# Mutating an antibody Fv against Katanobacteria RuvC

The starting design is a 226-residue antibody Fv modelled on a largely helical face of the crossover junction endodeoxyribonuclease RuvC from Katanobacteria. All structures and effects on binding are computational predictions, not measurements.

Target sequence: MILFGVDPGTATTGYGVVSADSDGLMTSIDYGQIKTSKDLLMTERLWRIYNSTKVLVQKHKPDVMIVEQIFFNTNTKTAITVGQSRGIILLVAGEHKIPVFEYTALQAKMVLTGYGRSEKEVVRAKVAEFLNIKTTIKPIDASDALAIAICHGIKVLSKS

Starting design: VH: DVQLQESGPGLVKPSQSLSLTCSVTGYKILPFLLSSWIRQFPGNKLEWMGYILTNGNTNFNPSLKSRFSITRDTSKNQFFLKLNSVTTEDTATYYCTRNLFLSDYFEFWGQGTSVTVSS VL: DIQLTQTTSSLSASLGDRVTISCRASQDIKDYLNWYQQKPDGTVKLLIYYTSNLQSGVPSRFTASGSGRDYSLAISNLEQEDIATYFCQQGYNNLYTFGGGTKLEIK

This is the structural model for those sequences.
């Protein structure tokens, strides 16, 4: 099973691609980020996110997409723009008929550390250890994307 | 309920190897992420010895260095401790533990097995 | 190594009392402090994880708090089943260490 994790953002969107077998062995296939300049119009930024996400989906042919569930504690400009990029990512999934699952950062942290308030550096270290990545995962957004992919993989195995 | 049981010899001679088995039983055994060994010396001091993850990666207490290894048999839901070149300082009660998460705490504990190293 | 000090090695209290057990770390451990109960028969159970989170199945009369280097476990309305030795453990780094334990007896 190929798991495609995505951490939506406008300036940066993190992604991680994880292979999971039936025994629970998970390995990293790819990870990174999609960057767009703040100087671009929002229409151009969303177009670049769409095309980059589409390229990744076509390359890796994932069985599922996992997207970080977002909260809005107050209405901010950032919350709206993240929602826009998230919508584009979901559109790519719909276009390619890929089922989408959502997890909060809290859920992913709980699986990876046993504690939902864990610092991102602790989570990143656990992601690297679990996926047998020997180097520091860069950028942190890629680690976040890998973490939600792992979270989904564990939840699927727990149900069988 | 998840249940852990340690088994192995209660007496080992100095310079020999100590081998212990942790057998895990219970209803609806889920994928566990971390299996660990912890020992308690006379006088109540607890020492974490090491863990093994589902992917086979290990992390060992540096005080044990190359003397210590953990292996597993997923088909039998067992994992194992091997401690080489034992001395009387290795006399302890040995506990196995298992976590459902990659947590920094120890969730499920076995009953413990007493091991004495004596000539 | 991060050392954990439980200054009190033994406590004696009466049924219904409230007791507090202290644990001090040799450095800031950023709330990565856990508590365990060891019964006289050797059985060990996790009570509290990450400073103050109550493990499932643990009675609400167990509470815990702390930050930085200083942590405590409180047991309210003591019961006979609380006769045990209590250990703190830090999970801040890859070398997990335990306190020396505090034995609770009920007189």
């Amino acid at each position: 099973m190929i798991l495609f994790g995505v951490d939506p953002g406008t300036a940066t969107t993190g992604y991680g691609v994880v292979s999971a077998d039936s025994d629970g062995l998970m390995t990293s296939i790819d990870y990174g980020q999609i960057k767009t300049s703040k100087d671009l119009l929002m229409t151009e930024r969303l177009w670049r996110i769409y095309n980059s996400t589409k390229v990744l989906v076509q390359k890796h042919k994932p069985d599922v997409m996992i997207v970080e569930q977002i909260f809005f504690n107050t209405n901010t400009k950032t919350a709206i723009t993240v929602g826009q990029s998230r919508g584009i990512i979901l559109l790519v999934a719909g276009e390619h008929k890929i089922p989408v699952f959502e997890y909060t950062a809290l859920q992913a942290k709980m699986v990876l550390t046993g504690y939902g308030r864990s610092e991102k550096e602790v989570v990143r270290a656990k992601v690297a250890e679990f996926l047998n990545i020997k180097t520091t995962i860069k950028p942190i957004d890629a680690s976040d994307a890998l973490a939600i992919a792992i979270c989904h993989g564990i939840k699927v195995l727990s149900k069988s | 309920d998840v249940q852990l049981q340690e088994s192995g010899p209660g007496l080992v001679k100095p310079s020999q190897s100590l081998s212990l088995t942790c057998s895990v039983t219970g209803y609806k055994i889920l994928p566990f992420l971390l299996s660990s060994w912890i020992r308690q010396f006379p006088g109540n001091k607890l020492e974490w010895m090491g863990y093994i993850l589902t992917n086979g990666n290990t992390n060992f207490n540096p005080s044990l260095k190359s003397r210590f290894s953990i292996t597993r048999d997923t088909s039998k839901n067992q994992f194992f401790l091997k401690l080489n070149s034992v001395t009387t300082e290795d006399t302890a009660t040995y506990y196995c533990t298992r976590n459902l998460f990659l947590s920094d705490y120890f969730e499920f504990w076995g009953q413990g097995t007493s091991v004495t190293v004596s000539s | 190594d991060i050392q954990l000090t439980q200054t009190t090695s033994s406590l004696s209290a009466s049924l219904g009392d409230r007791v507090t057990i202290s644990c001090r770390a040799s450095q800031d451990i950023k709330d990565y402090l856990n508590w365990y109960q060891q019964k006289p028969d050797g059985t060990v159970k996790l009570l509290i994880y990450y400073t103050s989170n109550l493990q499932s199945g643990v009675p609400s009369r167990f509470t815990a708090s702390g930050s930085g280097r200083d942590y405590s476990l409180a047991i309210s309305n003591l019961e006979q089943e609380d006769i045990a030795t209590y250990f703190c453990q830090q999970g801040y780094n890859n070398l997990y260490t335990f306190g020396g334990g505090t034995k609770l007896e009920i007189k």

Numbering runs sequentially along each chain rather than following an antibody scheme. Binder residues are marked VH or VL, and unmarked residues belong to the target.

In CDR-H3, VH Phe101 lies against Met110, Val111 and Gly114. VH Leu102 forms a backbone hydrogen bond with Val111 and rests among Leu112, Lys126 and Phe130, while VH Asp104 makes a salt bridge with Lys126. CDR-H2 hydrogen-bonds to Glu129 and the Phe130 backbone, and CDR-H1 reaches Leu157 and Ser158. VL Tyr32 and VL Tyr50 meet Val122 and Tyr115, respectively.

## Trial 1: VH L33M/N57H/D104E

VH L33M/N57H/D104E is predicted to make the Fv a far looser binder than the starting design. The original residues supply a nonpolar contact with Phe130, a hydrogen bond to the Glu129 backbone and the Lys126 salt bridge. The variant cannot be placed reliably on the target, and no single mutation can be blamed. The starting design remains the running best.

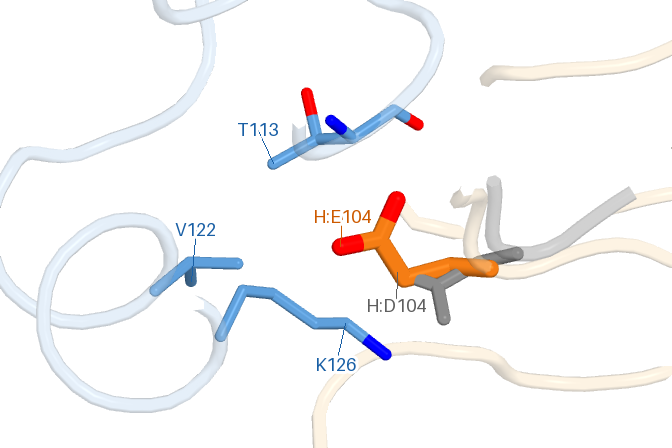
VH D104E beside Thr113, Val122 and Lys126, with the old side chain in gray, the new one in orange and target residues in blue. Here and below, any dashes link polar atoms that lie close in one sampled model; only those that persist from model to model count as bonds in the text.

## Trial 2: VH S103L

The computed binding verdict for VH S103L is much worsened. The serine only grazes Thr113 and Gly114, and with leucine no dependable binding mode emerges. There may be too little room here for a large side chain. The mutation is dropped.

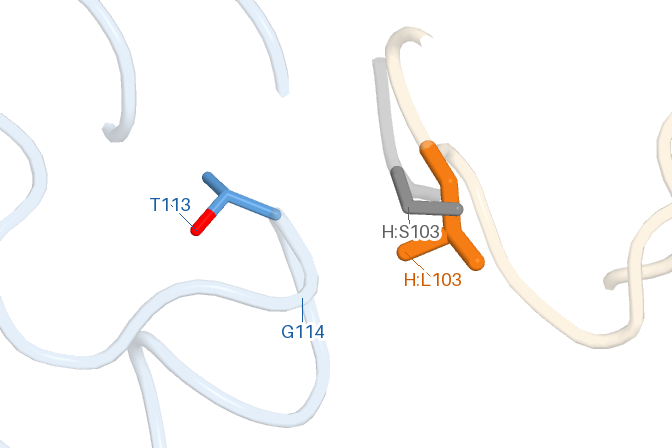
VH S103L beside Thr113 and Gly114.

## Trial 3: VH L102F

Modelling suggests that VH L102F may render the Fv more potent at binding than the running best. Phenylalanine keeps the backbone hydrogen bonds to Val111 and Lys126 and the packing against Leu112 and Lys126, but touches Glu129 instead of Phe130. The ring may fill this site better in the current pose, although VH Leu30 leaves Ser158 and VH Tyr51 and VH Leu53 lose their packing against Glu129. The mutation is kept.

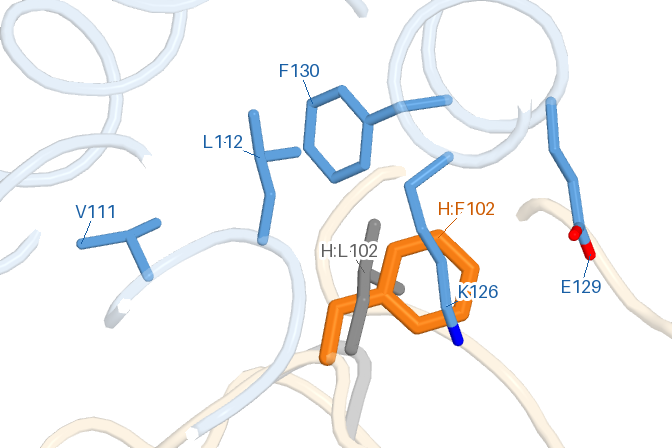
VH L102F among Val111, Leu112, Lys126, Glu129 and Phe130.

## Trial 4: VH L53Y

The VH L53Y variant's affinity is estimated to be lower than that of the running best. Leucine rests on Phe130, whereas tyrosine lies against Glu129 and hydrogen-bonds to it. The Fv shifts, moving VH Pro31 from Ser158 to Gly24 and Leu25 and bringing VH Phe32 onto Phe130. VH Leu33 loses Ile154, and VH Asn55 loses its bond to the Phe130 backbone. These losses may outweigh the gains, and the variant is set aside.

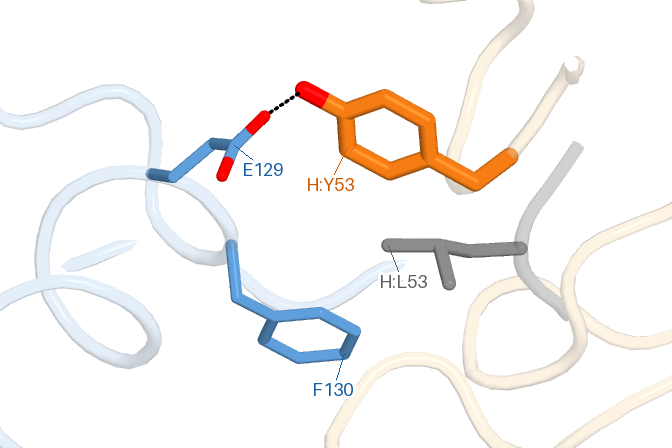
VH L53Y beside Glu129 and Phe130.

## Trial 5: VH L30T/L53Y and VL N94S

The predicted affinity class for VH L30T/L53Y with VL N94S is improved. This time VH Tyr53 bonds to Glu129 while retaining the Phe130 contact, using both its hydroxyl and its ring. The Fv again moves: VH Pro31 trades Ser158 for Gly24, and VH Phe32 gains Met26 and Ile154, while VH Leu33 loses Ile154 and VH Asn57 its bond to Asn132.

Neither VH Thr30 nor VL Ser94 touches the target consistently, and the residues they replace contribute little. Since the tyrosine alone is unfavorable, one or both presumably help indirectly. All three mutations carry forward.

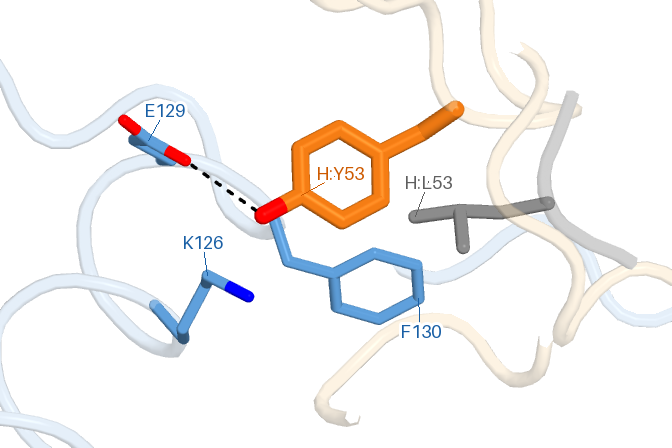
VH L53Y beside Lys126, Glu129 and Phe130.

## Trial 6: VL Y92R

VL Y92R is likely an improvement in modelled binding. Tyrosine lies against Val122, whereas arginine only brushes Val122 and Glu119. Elsewhere, VH Leu100 gains contact with Leu112. A positive charge near Glu119 is a plausible benefit, although no salt bridge appears at this stage. The arginine is retained.

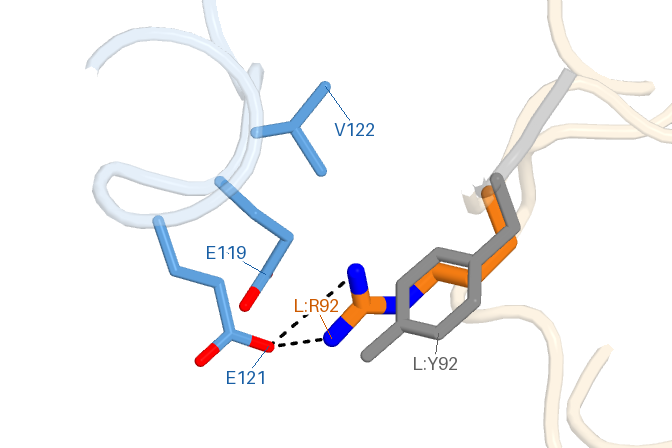
VL Y92R near Glu119, Glu121 and Val122.

## Trial 7: VH L100K/F102L/S103G

VH L100K/F102L/S103G is expected to give a far looser binder than the running best. Before mutation, VH Leu100 covers Leu112 and Thr113, and the VH Ser103 backbone bonds to Lys126. VH Phe102, its backbone now paired with Leu112, also contacts Thr113, Lys126, Val127 and Phe130. Adding charge, removing bulk and loosening the backbone together may unsettle CDR-H3, but the variant's placement is too uncertain to tell. The set is discarded.

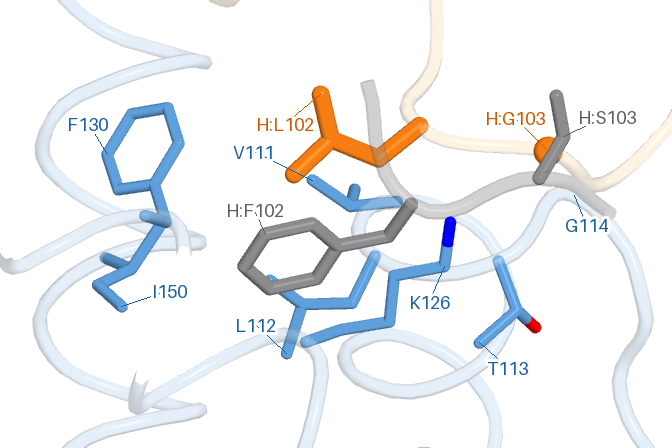
VH F102L/S103G with nearby target residues including Leu112, Thr113, Lys126 and Phe130.

## Trial 8: VH P31G/L100K/F102L

For VH P31G/L100K/F102L, the computed verdict is worsened binding. VH Gly31 gives up the proline's contact with Gly24, which VH Phe32 picks up. VH Lys100 leaves Leu112 and Thr113 and only skims Gly114. VH Leu102 keeps the backbone bond but packs against just Leu112 and Lys126. Reduced nonpolar contact may explain the decline, though no mutation is isolated. The running best stands.

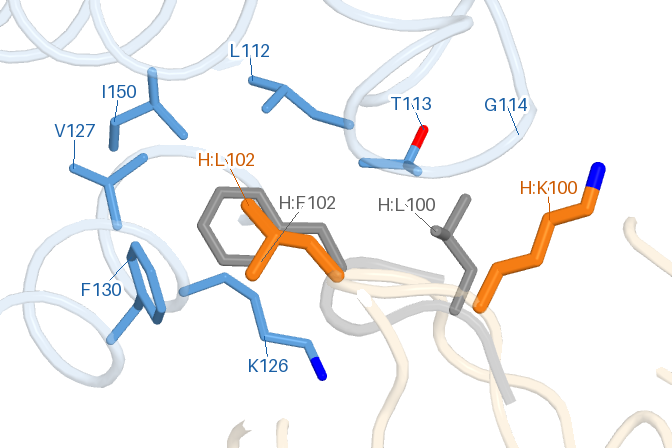
VH L100K/F102L with target residues including Leu112, Thr113, Gly114 and Lys126.

## Trial 9: VH T54S/F101L/F102L

VH T54S/F101L/F102L may, by prediction, render the Fv more potent at binding than the running best. VH Ser54 touches Gly24 and hydrogen-bonds to its backbone, where threonine has no lasting contact. Nearby, VH Pro31 gains Asp23 and VH Phe32 gains Gly24.

CDR-H3, in contrast, gives up packing. VH Leu101 keeps Phe130 but loses Leu112, Ile150 and Ile154, while VH Leu102 retains only Leu112 and Lys126, with its backbone bond intact. VH Leu100 leaves Leu112 and Thr113, and in CDR-H2 VH Asn57 loses its bond to Glu129. The gains around Gly24 may compensate for these losses. All three mutations are adopted.

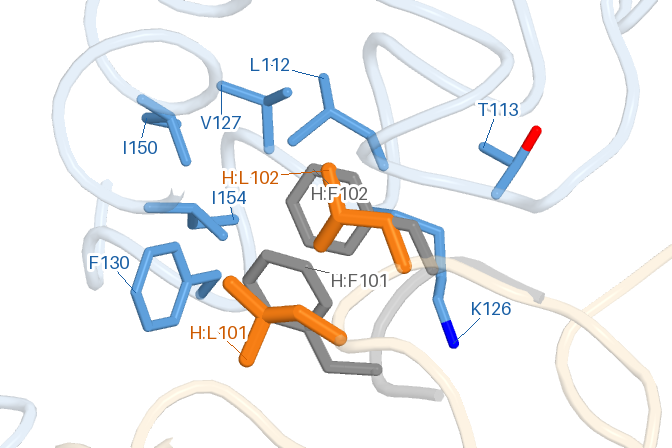
VH F101L/F102L with target residues including Leu112, Lys126, Phe130 and Ile154.

## Trial 10: VH F32W/L101T/L102P

The affinity of VH F32W/L101T/L102P is estimated to be far lower than that of the running best. No trustworthy complex results, so explanations rest on the old contacts. Tryptophan may crowd the site of VH Phe32 among Gly24, Met26, Ile154 and Leu157, and threonine offers Phe130 less nonpolar surface. Proline lacks an amide hydrogen and could disrupt the backbone pairing with Leu112. None is kept.

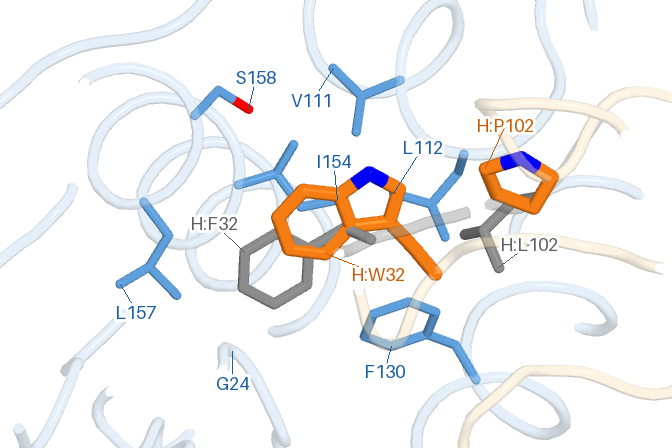
VH F32W/L102P with target residues including Gly24, Leu112, Phe130, Ile154 and Leu157.

## Trial 11: VH K28S/P31G and VL N93G

Predicted affinity for VH K28S/P31G with VL N93G is classed as compromised. VH Pro31 sits against Asp23 and Gly24, whereas glycine only flicks past Ser158. The other two positions have no persistent contact before or after. Losing the proline's packing and rigidity is a plausible cause, and the running best is unchanged.

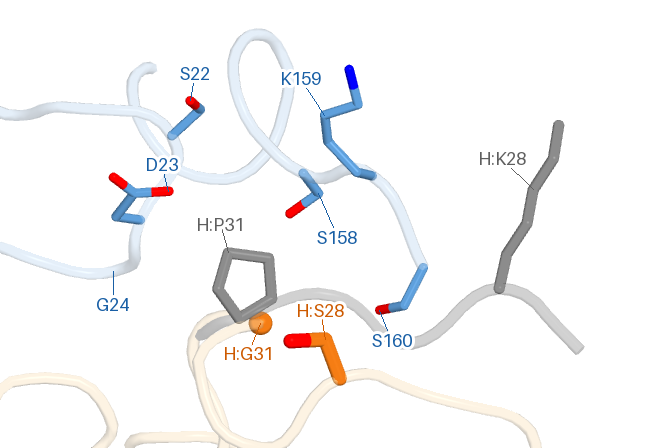
VH K28S/P31G near Ser22 to Gly24 and Ser158 to Ser160.

## Trial 12: VH K28S/P31D/S103G

VH K28S/P31D/S103G is likely an improvement in computed binding. VH Asp31 exchanges the proline's packing for hydrogen bonds to the Lys159 and Ser160 backbones and the Ser160 side chain, and VH Ser28 lightly touches the same residues. VH Thr30 now meets Asp23, and both it and VH Asn55 form backbone bonds with Gly24. VH Gly103 loses the serine's Thr113 contact but still bonds to Lys126. The new hydrogen bonds may account for the gain, and the set carries forward.

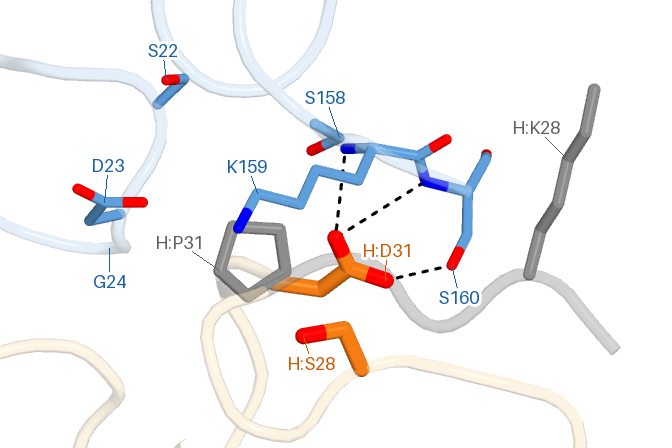
VH K28S/P31D with target residues including Asp23, Gly24, Lys159 and Ser160.

## Trial 13: VH S28K/D31A/Y53W

VH S28K/D31A/Y53W is predicted to make the Fv a looser binder than the running best. VH Lys28 and VH Ala31 no longer engage Lys159 and Ser160. VH Trp53 still covers Glu129 and Phe130 but lacks the tyrosine's Glu129 hydrogen bond and Lys126 contact. VH Thr30 and VH Ser54 lose their bonds to Gly24, and VH Tyr51 its packing against Glu129. A new bond from VL Ser94 to Glu129 apparently does not compensate, and the set is dropped.

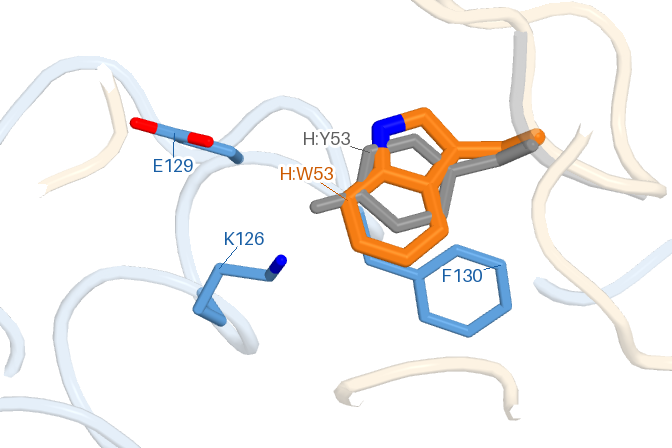
VH Y53W beside Lys126, Glu129 and Phe130.

## Trial 14: VH L100G

The modelled binding verdict for VH L100G is greatly worsened. Leucine leans on Thr113, and the glycine variant has no reliable placement. So modest a contact hardly explains the size of the effect, which suggests that the leucine also supports the shape of CDR-H3. The mutation is not adopted.

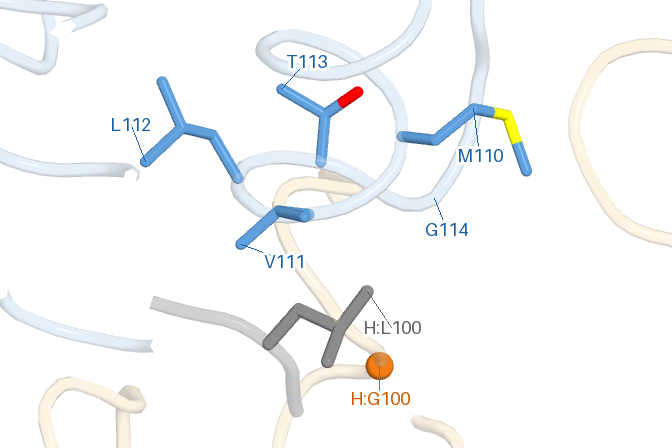
VH L100G overlaid on the running best's pose, beside Met110 to Gly114.

## The final design

The overall best is the design from trial 12, which has a confidently modelled interface and is predicted to bind far better than the start. It carries VH K28S/L30T/P31D/L53Y/T54S/F101L/S103G and VL Y92R/N94S, with VH position 102 back at leucine.

Final design: VH: DVQLQESGPGLVKPSQSLSLTCSVTGYSITDFLLSSWIRQFPGNKLEWMGYIYSNGNTNFNPSLKSRFSITRDTSKNQFFLKLNSVTTEDTATYYCTRNLLLGDYFEFWGQGTSVTVSS VL: DIQLTQTTSSLSASLGDRVTISCRASQDIKDYLNWYQQKPDGTVKLLIYYTSNLQSGVPSRFTASGSGRDYSLAISNLEQEDIATYFCQQGRNSLYTFGGGTKLEIK

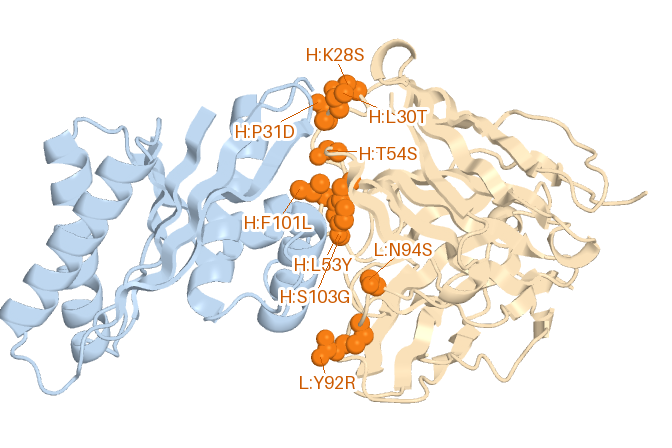
The final complex, with the target in pale blue, the binder in pale orange and side chains that differ from the start as orange spheres.

## What this target wants from a binder

The predictions favor a nonpolar center: VH Leu100 on Thr113, VH Leu101 on Phe130 and Ile154, and VH Phe32 against Met26, Ile154 and Leu157. VH position 102 accepts leucine or phenylalanine, depending on context, and in the final pose its backbone pairs with Leu112.

Around this center, they favor matched polar groups. Lys126 takes a salt bridge from VH Asp104 and hydrogen bonds with VH Gly103 and VL Tyr96, while Glu119 forms a salt bridge with VL Arg92. Glu129 bonds to VH Tyr51, VH Asn59 and VH Tyr53, the last faring better when it also covers Phe130. Small polar residues suit the edges, with VH Thr30, VH Ser54 and VH Asn55 at Gly24, and VH Asp31 at Lys159 and Ser160.

The clearest things to avoid are glycine at VH 100 and leucine at VH 103, each strongly disfavored alone. Lysine at VH 100, proline at VH 102, glycine or alanine at VH 31, and tryptophan at VH 32 or VH 53 appear only in unfavorable combinations, so the evidence against each is weaker.